The target is a WGR domain-containing protein from Desulfomicrobium.

Target sequence: MTSVLQAMAANPSYLTNCAHPPSVRLEKPTPHGGKFWKAVAHPNGLALQWGRLNTAGQGRVLDIPRCAQGNPVQEMMDRALAKINEGYGLCSVTT

Starting minibinder sequence: QQEEFDIDEWYDENEGGPEAEEYYRRKKKKNPYIRRFRRMMRASGGPSVPAQLAFLARAAAAA

Folding the sequences together gives this model.
Amino acid sequence: MTSVLQAMAANPSYLTNCAHPPSVRLEKPTPHGGKFWKAVAHPNGLALQWGRLNTAGQGRVLDIPRCAQGNPVQEMMDRALAKINEGYGLCSVTT
Amino acid sequence: QQEEFDIDEWYDENEGGPEAEEYYRRKKKKNPYIRRFRRMMRASGGPSVPAQLAFLARAAAAA
Repeated sequence: MTSVLQAMAANPSYLTNCAHPPSVRLEKPTPHGGKFWKAVAHPNGLALQWGRLNTAGQGRVLDIPRCAQGNPVQEMMDRALAKINEGYGLCSVTT
Repeated sequence: QQEEFDIDEWYDENEGGPEAEEYYRRKKKKNPYIRRFRRMMRASGGPSVPAQLAFLARAAAAA
């Protein structure tokens, strides 16, 4: 199985097509069917969405002052790495 | 009668709130992936977004 990041790093056209904000989706199995965590790092804020798998879940936008170093990508990374440590797996990465 | 309580899930449901912010700040401090990421950010002078996402995927594969 080819990793999404391996494909991203190796494909020059993928880099030239990264006009969309970076986003990640994580999922974690649970006794109750699993849960997801998703983030989209817009230039003006970090859009978060989370909840049980196969539901819309809850959403929140963190504006720039609430992002680490004023940087939505940095805040997304901090939170995503924390979720990885909690047992979430990476399902997709988009740029 | 409830399943095993998952404190991480409780804080996930309160994402962005003041208690969850303090909890994740503490977890970030002790997270080896976050420490390595922060070191990478300092050493490289701000790596590209693709490089940051590559680090995330490497951390996910190692976990």

All structures and binding outcomes here were computed, and none was measured.

The first variant put Leu56His into binder helix 4, where leucine lay against target Val24, Met77, Ala80 and Leu81. The substitution was expected to weaken the complex greatly. No reliable pose emerged, probably because a polar ring suited this hydrophobic patch poorly. The starting design remained the reference, the best so far and the basis for the next variant.

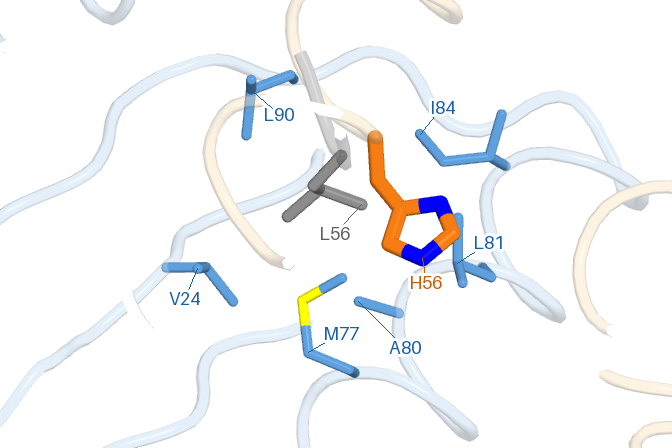
Leu56His overlaid on the reference pose, with the old side chain gray, the new one orange, and target residues including Val24, Met77, Ala80 and Leu81 blue. The close-ups each come from a single predicted structure, whose polar contacts are dashed; only those that persist from model to model count as bonds in the text.

Ala59Val enlarged a helix 4 residue that only grazed target Leu81 and Ile84. The predicted outcome was a gain in binding. Valine settled against Leu81, its added methyl groups likely extending the hydrophobic interface. This variant became the reference.

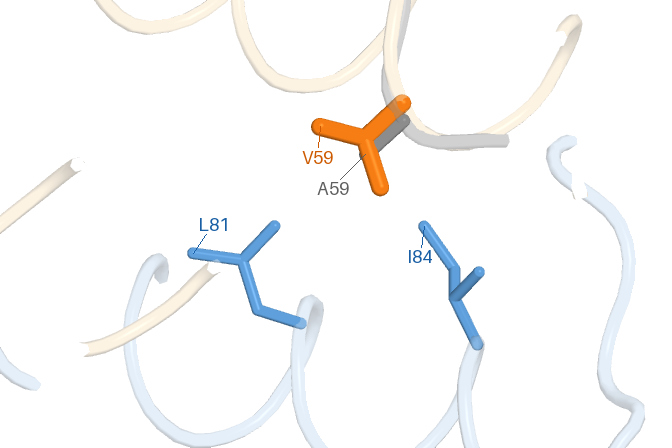
Ala59Val beside target Leu81 and Ile84.

Phe37Val, in helix 3, removed a ring that rested on target Gln74, Met77 and Leu81. Built into the reference, it sharply loosened modelled binding. The binder could not be placed with confidence, and valine was presumably too short to cover that surface.

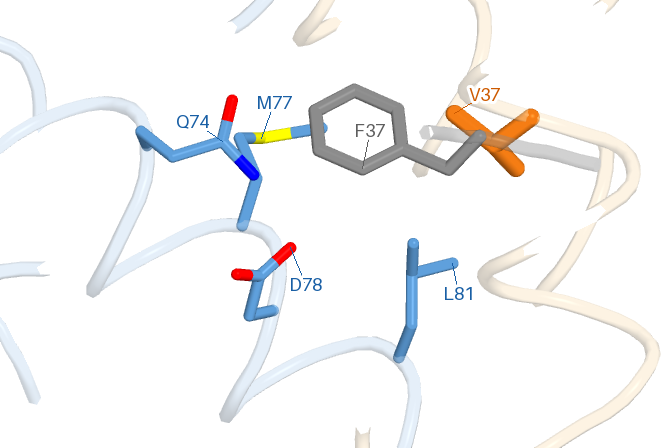
Phe37Val with target Gln74, Met77, Asp78 and Leu81.

Arg38Tyr and Leu53Lys came together. Arg38 in helix 3 had formed a salt bridge with target Asp78, and Leu53 in helix 4 had contacted target Val93. The pair was expected to weaken the complex severely, and gave no dependable pose. Losing the charge pair, placing a charge on a hydrophobic contact, or both could have been responsible.

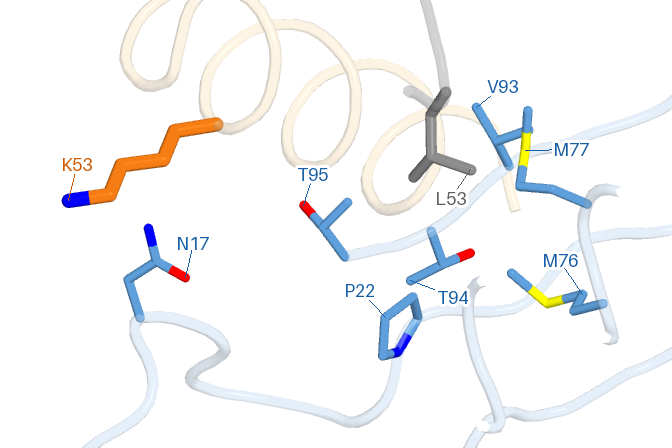
Leu53Lys overlaid on the reference pose, near target Pro22, Met77 and Val93.

Gly17Phe changed a loop residue that brushed target Arg60, while Leu56Phe replaced the leucine lying among target Val24, Met77, Ala80, Leu81 and Ile84. The computed outcome was a large loss of binding, without a trustworthy pose. Taken with Leu56His, this suggested that rings fit position 56 badly, although Phe17 may have contributed.

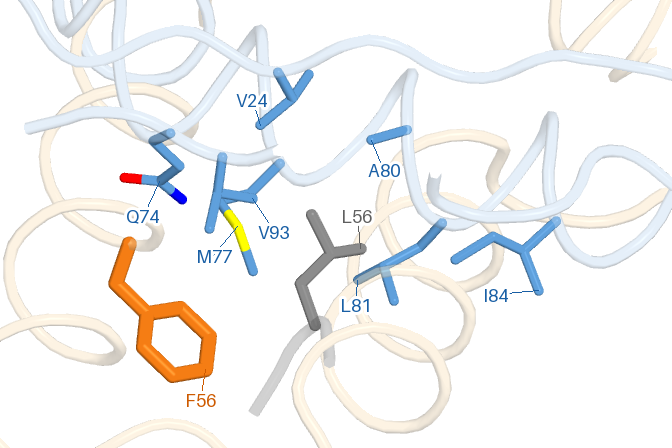
Leu56Phe overlaid on the reference pose, among target Val24, Met77, Ala80, Leu81 and Ile84.

Lys27Thr removed a helix 2 salt bridge to target Glu86, and Phe37Arg replaced the ring over target Gln74, Met77 and Leu81. Introduced together, they greatly loosened predicted binding and left the pose uncertain. A need for a large hydrophobe at position 37 would fit both this variant and Phe37Val, but the lost bridge could also have mattered.

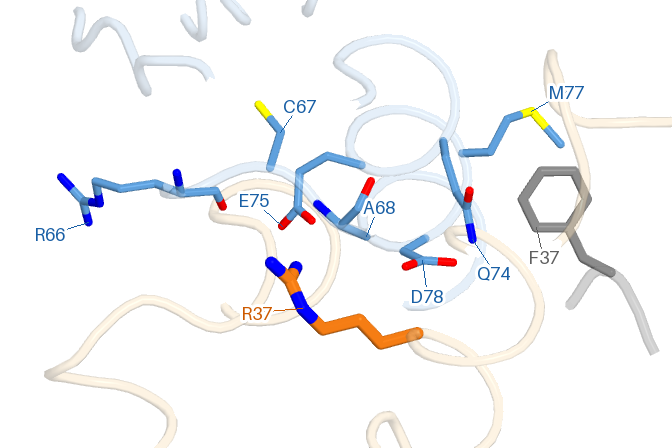
Phe37Arg overlaid on the reference pose, near target Gln74, Met77 and Asp78.

Glu9Asp shortened a helix 1 side chain that scarcely met target Lys35. It was expected to strengthen the complex. Asp9 formed a salt bridge with Lys35, perhaps because the shorter chain positioned its carboxylate better, although binder Asn31 lost its hydrogen bond to the target Leu81 backbone. The variant became the reference.

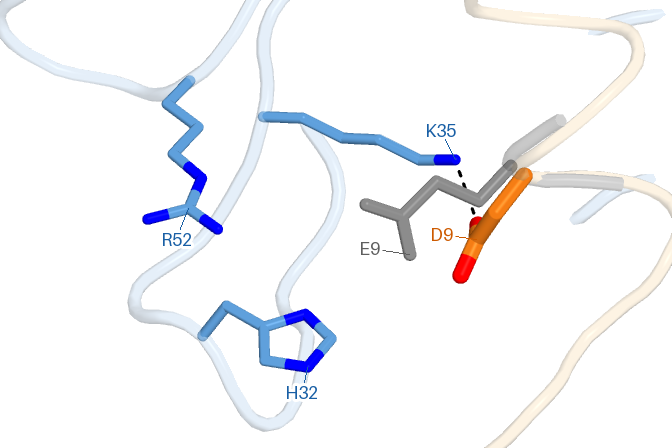
Glu9Asp with target His32, Lys35 and Arg52.

Glu15Phe altered a loop residue that paired with target Arg79 and Lys83, hydrogen-bonded to Trp37, made a backbone hydrogen bond with Arg60, and lay against Trp37, Leu48 and Trp50. The predicted result was a loss of binding. Phe15 kept the backbone bond and leaned on target Arg60, Leu62 and Arg79, which apparently did not repay the lost salt bridges. Binder Asp12 also lost its bonds to target Lys35 and Tyr88.

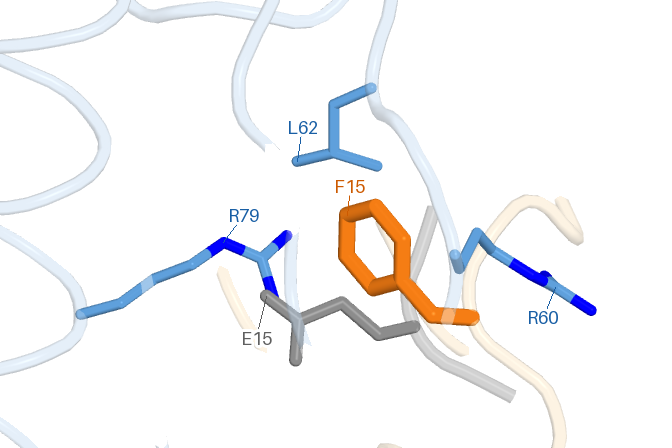
Glu15Phe with target Arg60, Leu62 and Arg79, the reference binder overlaid on the new pose.

Pro50Ala changed a helix 4 residue with no persistent target contact. Placed in the reference, it loosened computed binding substantially. Ala50 touched target Leu15, but the binder lost links elsewhere, including Glu13 to target Trp50 and Glu21 to target Arg79. Proline's rigidity may have helped hold the binder's shape.

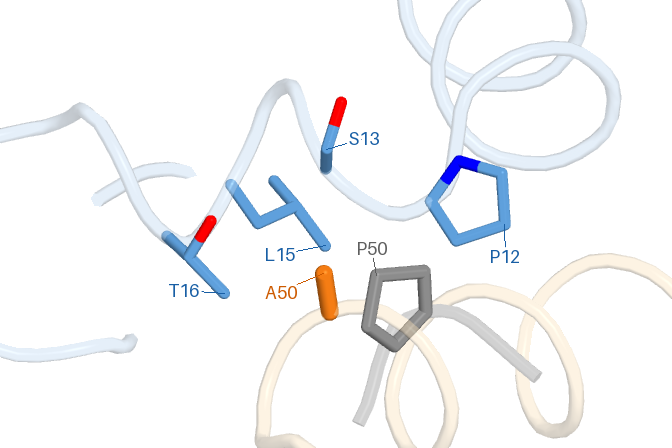
Pro50Ala with target Pro12, Ser13, Leu15 and Thr16.

Glu13Asp was combined with Gly17Thr. Glu13 in helix 1 had a backbone hydrogen bond with target Trp50, and Gly17 in the loop skimmed target Arg60. The pair was expected to strengthen the complex greatly. Asp13 only grazed target Trp50 and Gln58, Thr17 still skimmed Arg60, and binder Asn31 regained its bond to target Leu81 while a few other contacts lapsed. The contacts did not explain the gain, and neither substitution could be credited alone. Both entered the reference.

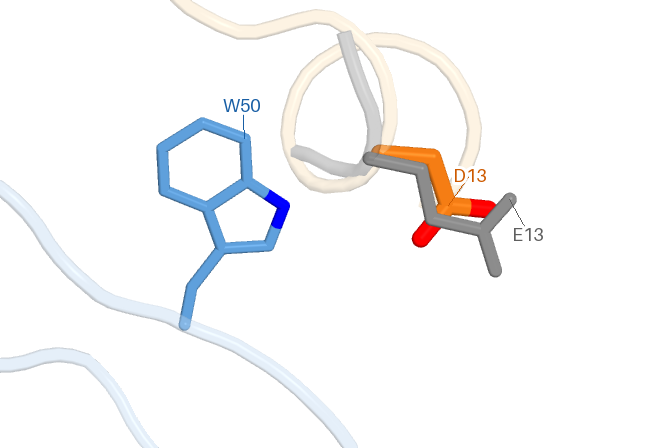
Glu13Asp beside target Trp50.

Gly16Glu added a side chain where the loop made a backbone hydrogen bond with target Arg66. The modelled outcome was a large loss of binding. Glu16 paired with target Arg60, but the Arg66 bond disappeared and binder Asp12 lost its bonds to target Lys35 and Trp50. The loop may have needed glycine's backbone freedom.

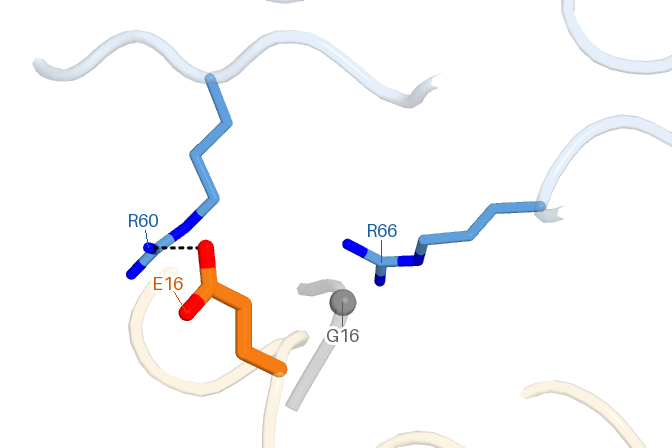
Glu16Glu with target Arg60 and Arg66, the reference binder overlaid on the new pose.

Glu21Arg reversed a helix 2 charge that was paired with target Arg79. Engineered into the reference, it greatly loosened predicted binding. Arg21 lay against target Arg66, so an attraction had likely given way to repulsion.

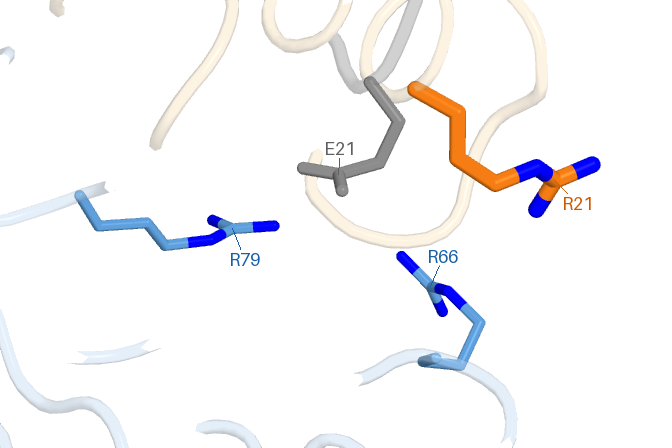
Glu21Arg with target Arg66 and Arg79.

Glu21Gly removed the same side chain, the partner of target Arg79, altogether. It was expected to weaken the complex severely. Gly21 made no lasting contact, suggesting that the acid itself mattered even without added repulsion, though glycine may also have destabilized the helix.

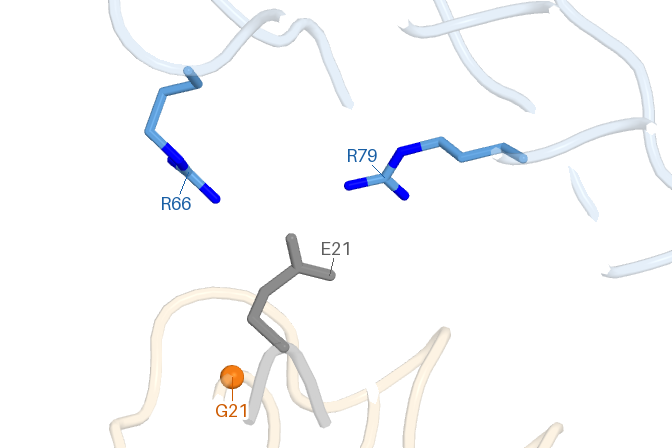
Glu21Gly with target Arg66 and Arg79.

Glu15Lys reversed the loop charge held by target Arg79, Lys83 and Trp37. The predicted outcome was a large loss of binding. The pose shifted, and Lys15 merely brushed target Arg66. Repulsion from this basic site probably explained why lysine fared worse than neutral phenylalanine had.

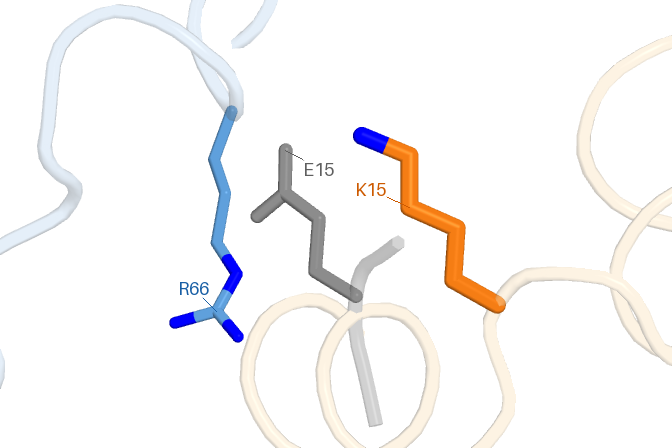
Glu15Lys with target Arg66, the reference binder overlaid on the new pose.

Asp12Glu was paired with Gly16Tyr. Asp12 in helix 1 had bridged target Lys35 and Lys83 and hydrogen-bonded with Trp50 and Tyr88, while Gly16 had its backbone bond with target Arg66. Added to the reference, the pair sharply loosened modelled binding. Glu12 engaged target Trp37, Trp50, Arg79 and Lys83, Tyr16 rested on target Arg60, and binder Glu15 lost target Trp37 and Leu48. The longer acid may have displaced Glu15, but losing the glycine was also a plausible cause.

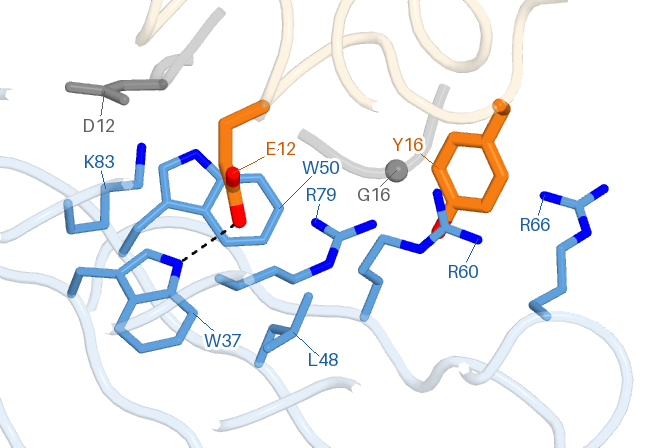
Asp12Glu and Gly16Tyr with target Trp37, Leu48, Trp50, Arg60, Arg66, Arg79 and Lys83.

Ala63Arg lengthened the binder's C-terminal residue, which hardly reached target Ile84. It was expected to leave the complex about as stable. Arg63 hydrogen-bonded to the Ile84 backbone and lay along target Ile84 and Asn85, but ordering a flexible terminus may have offset these contacts. The reference was retained.

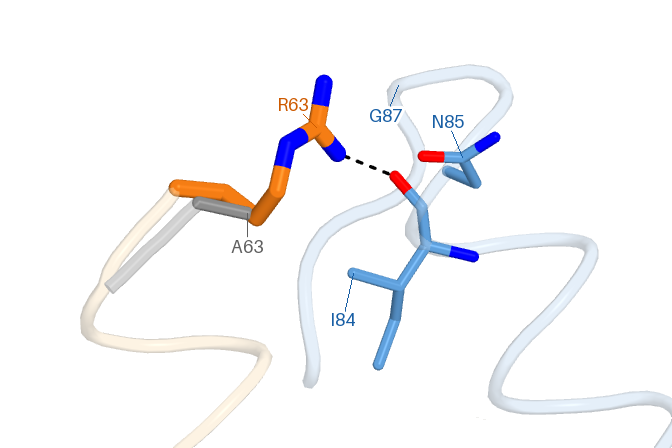
Ala63Arg with target Ile84, Asn85 and Gly87, the reference binder overlaid on the new pose.

Thr17Gln exchanged the loop residue that skimmed target Arg60. The computed outcome was no real change in binding. Glutamine touched Arg60 just as lightly, suggesting that threonine made no essential contact. The reference kept Thr17.

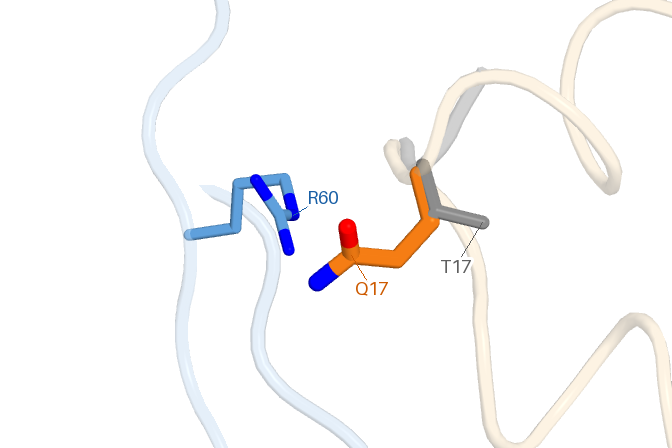
Thr17Gln with target Arg60, the reference binder overlaid on the new pose.

Tyr11Gln replaced a helix 1 ring at the fringe of target Arg79, Lys83 and Glu86. Built into the reference, it roughly preserved predicted binding. Gln11 stayed in faint contact with Lys83 and Glu86, so the ring had probably contributed little. The substitution was not carried forward.

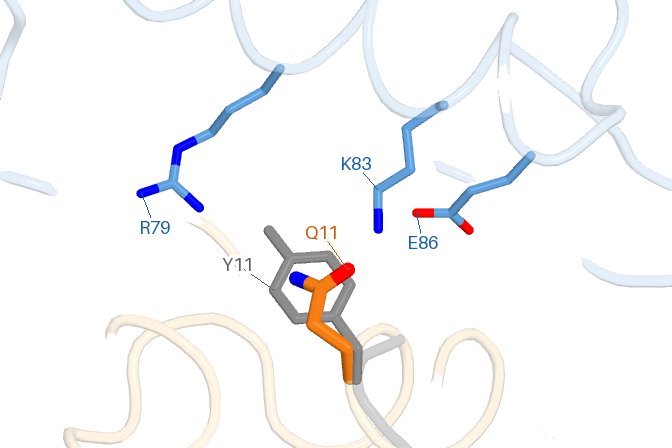
Tyr11Gln with target Arg79, Lys83 and Glu86.

The best design overall carried Glu9Asp, Glu13Asp, Gly17Thr and Ala59Val. It was predicted to bind far better than the start, with a confidently modelled interface.

Final sequence: QQEEFDIDDWYDDNEGTPEAEEYYRRKKKKNPYIRRFRRMMRASGGPSVPAQLAFLARVAAAA

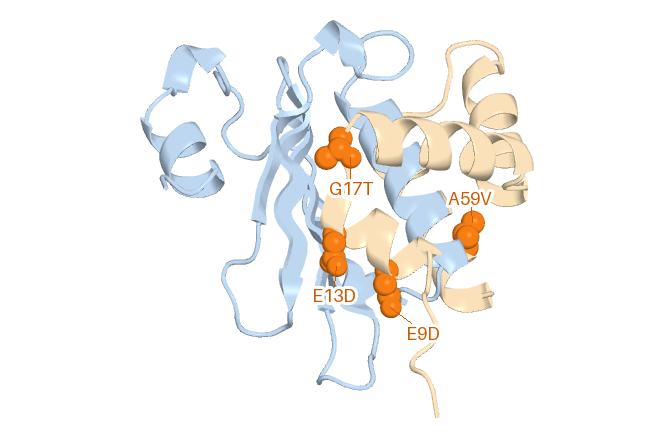
The final complex, with the target pale blue, the binder pale orange, and side chains that differ from the start as orange spheres.

The predictions favored a binder with a hydrophobic surface and an acidic one. Around target Met77 and Leu81, they favored a large aromatic at binder position 37, leucine at 56 and valine over alanine at 59. Facing target Lys35, Arg79 and Lys83, they favored binder Asp9, Glu15 and Glu21, with glycine at 16 in the loop. Binder Asp12, Lys27, Arg38 and Leu53 also carried contacts and seemed worth keeping, though they were changed only in double substitutions. Asp13 and Thr17 were favored as a pair, while positions 11, 17 and 63 tolerated other polar residues.

The predictions disfavored shrinking or adding polarity to the hydrophobic anchors, removing or reversing the charges at 15 and 21, and replacing Gly16 or Pro50, even where the new side chain gained a contact of its own.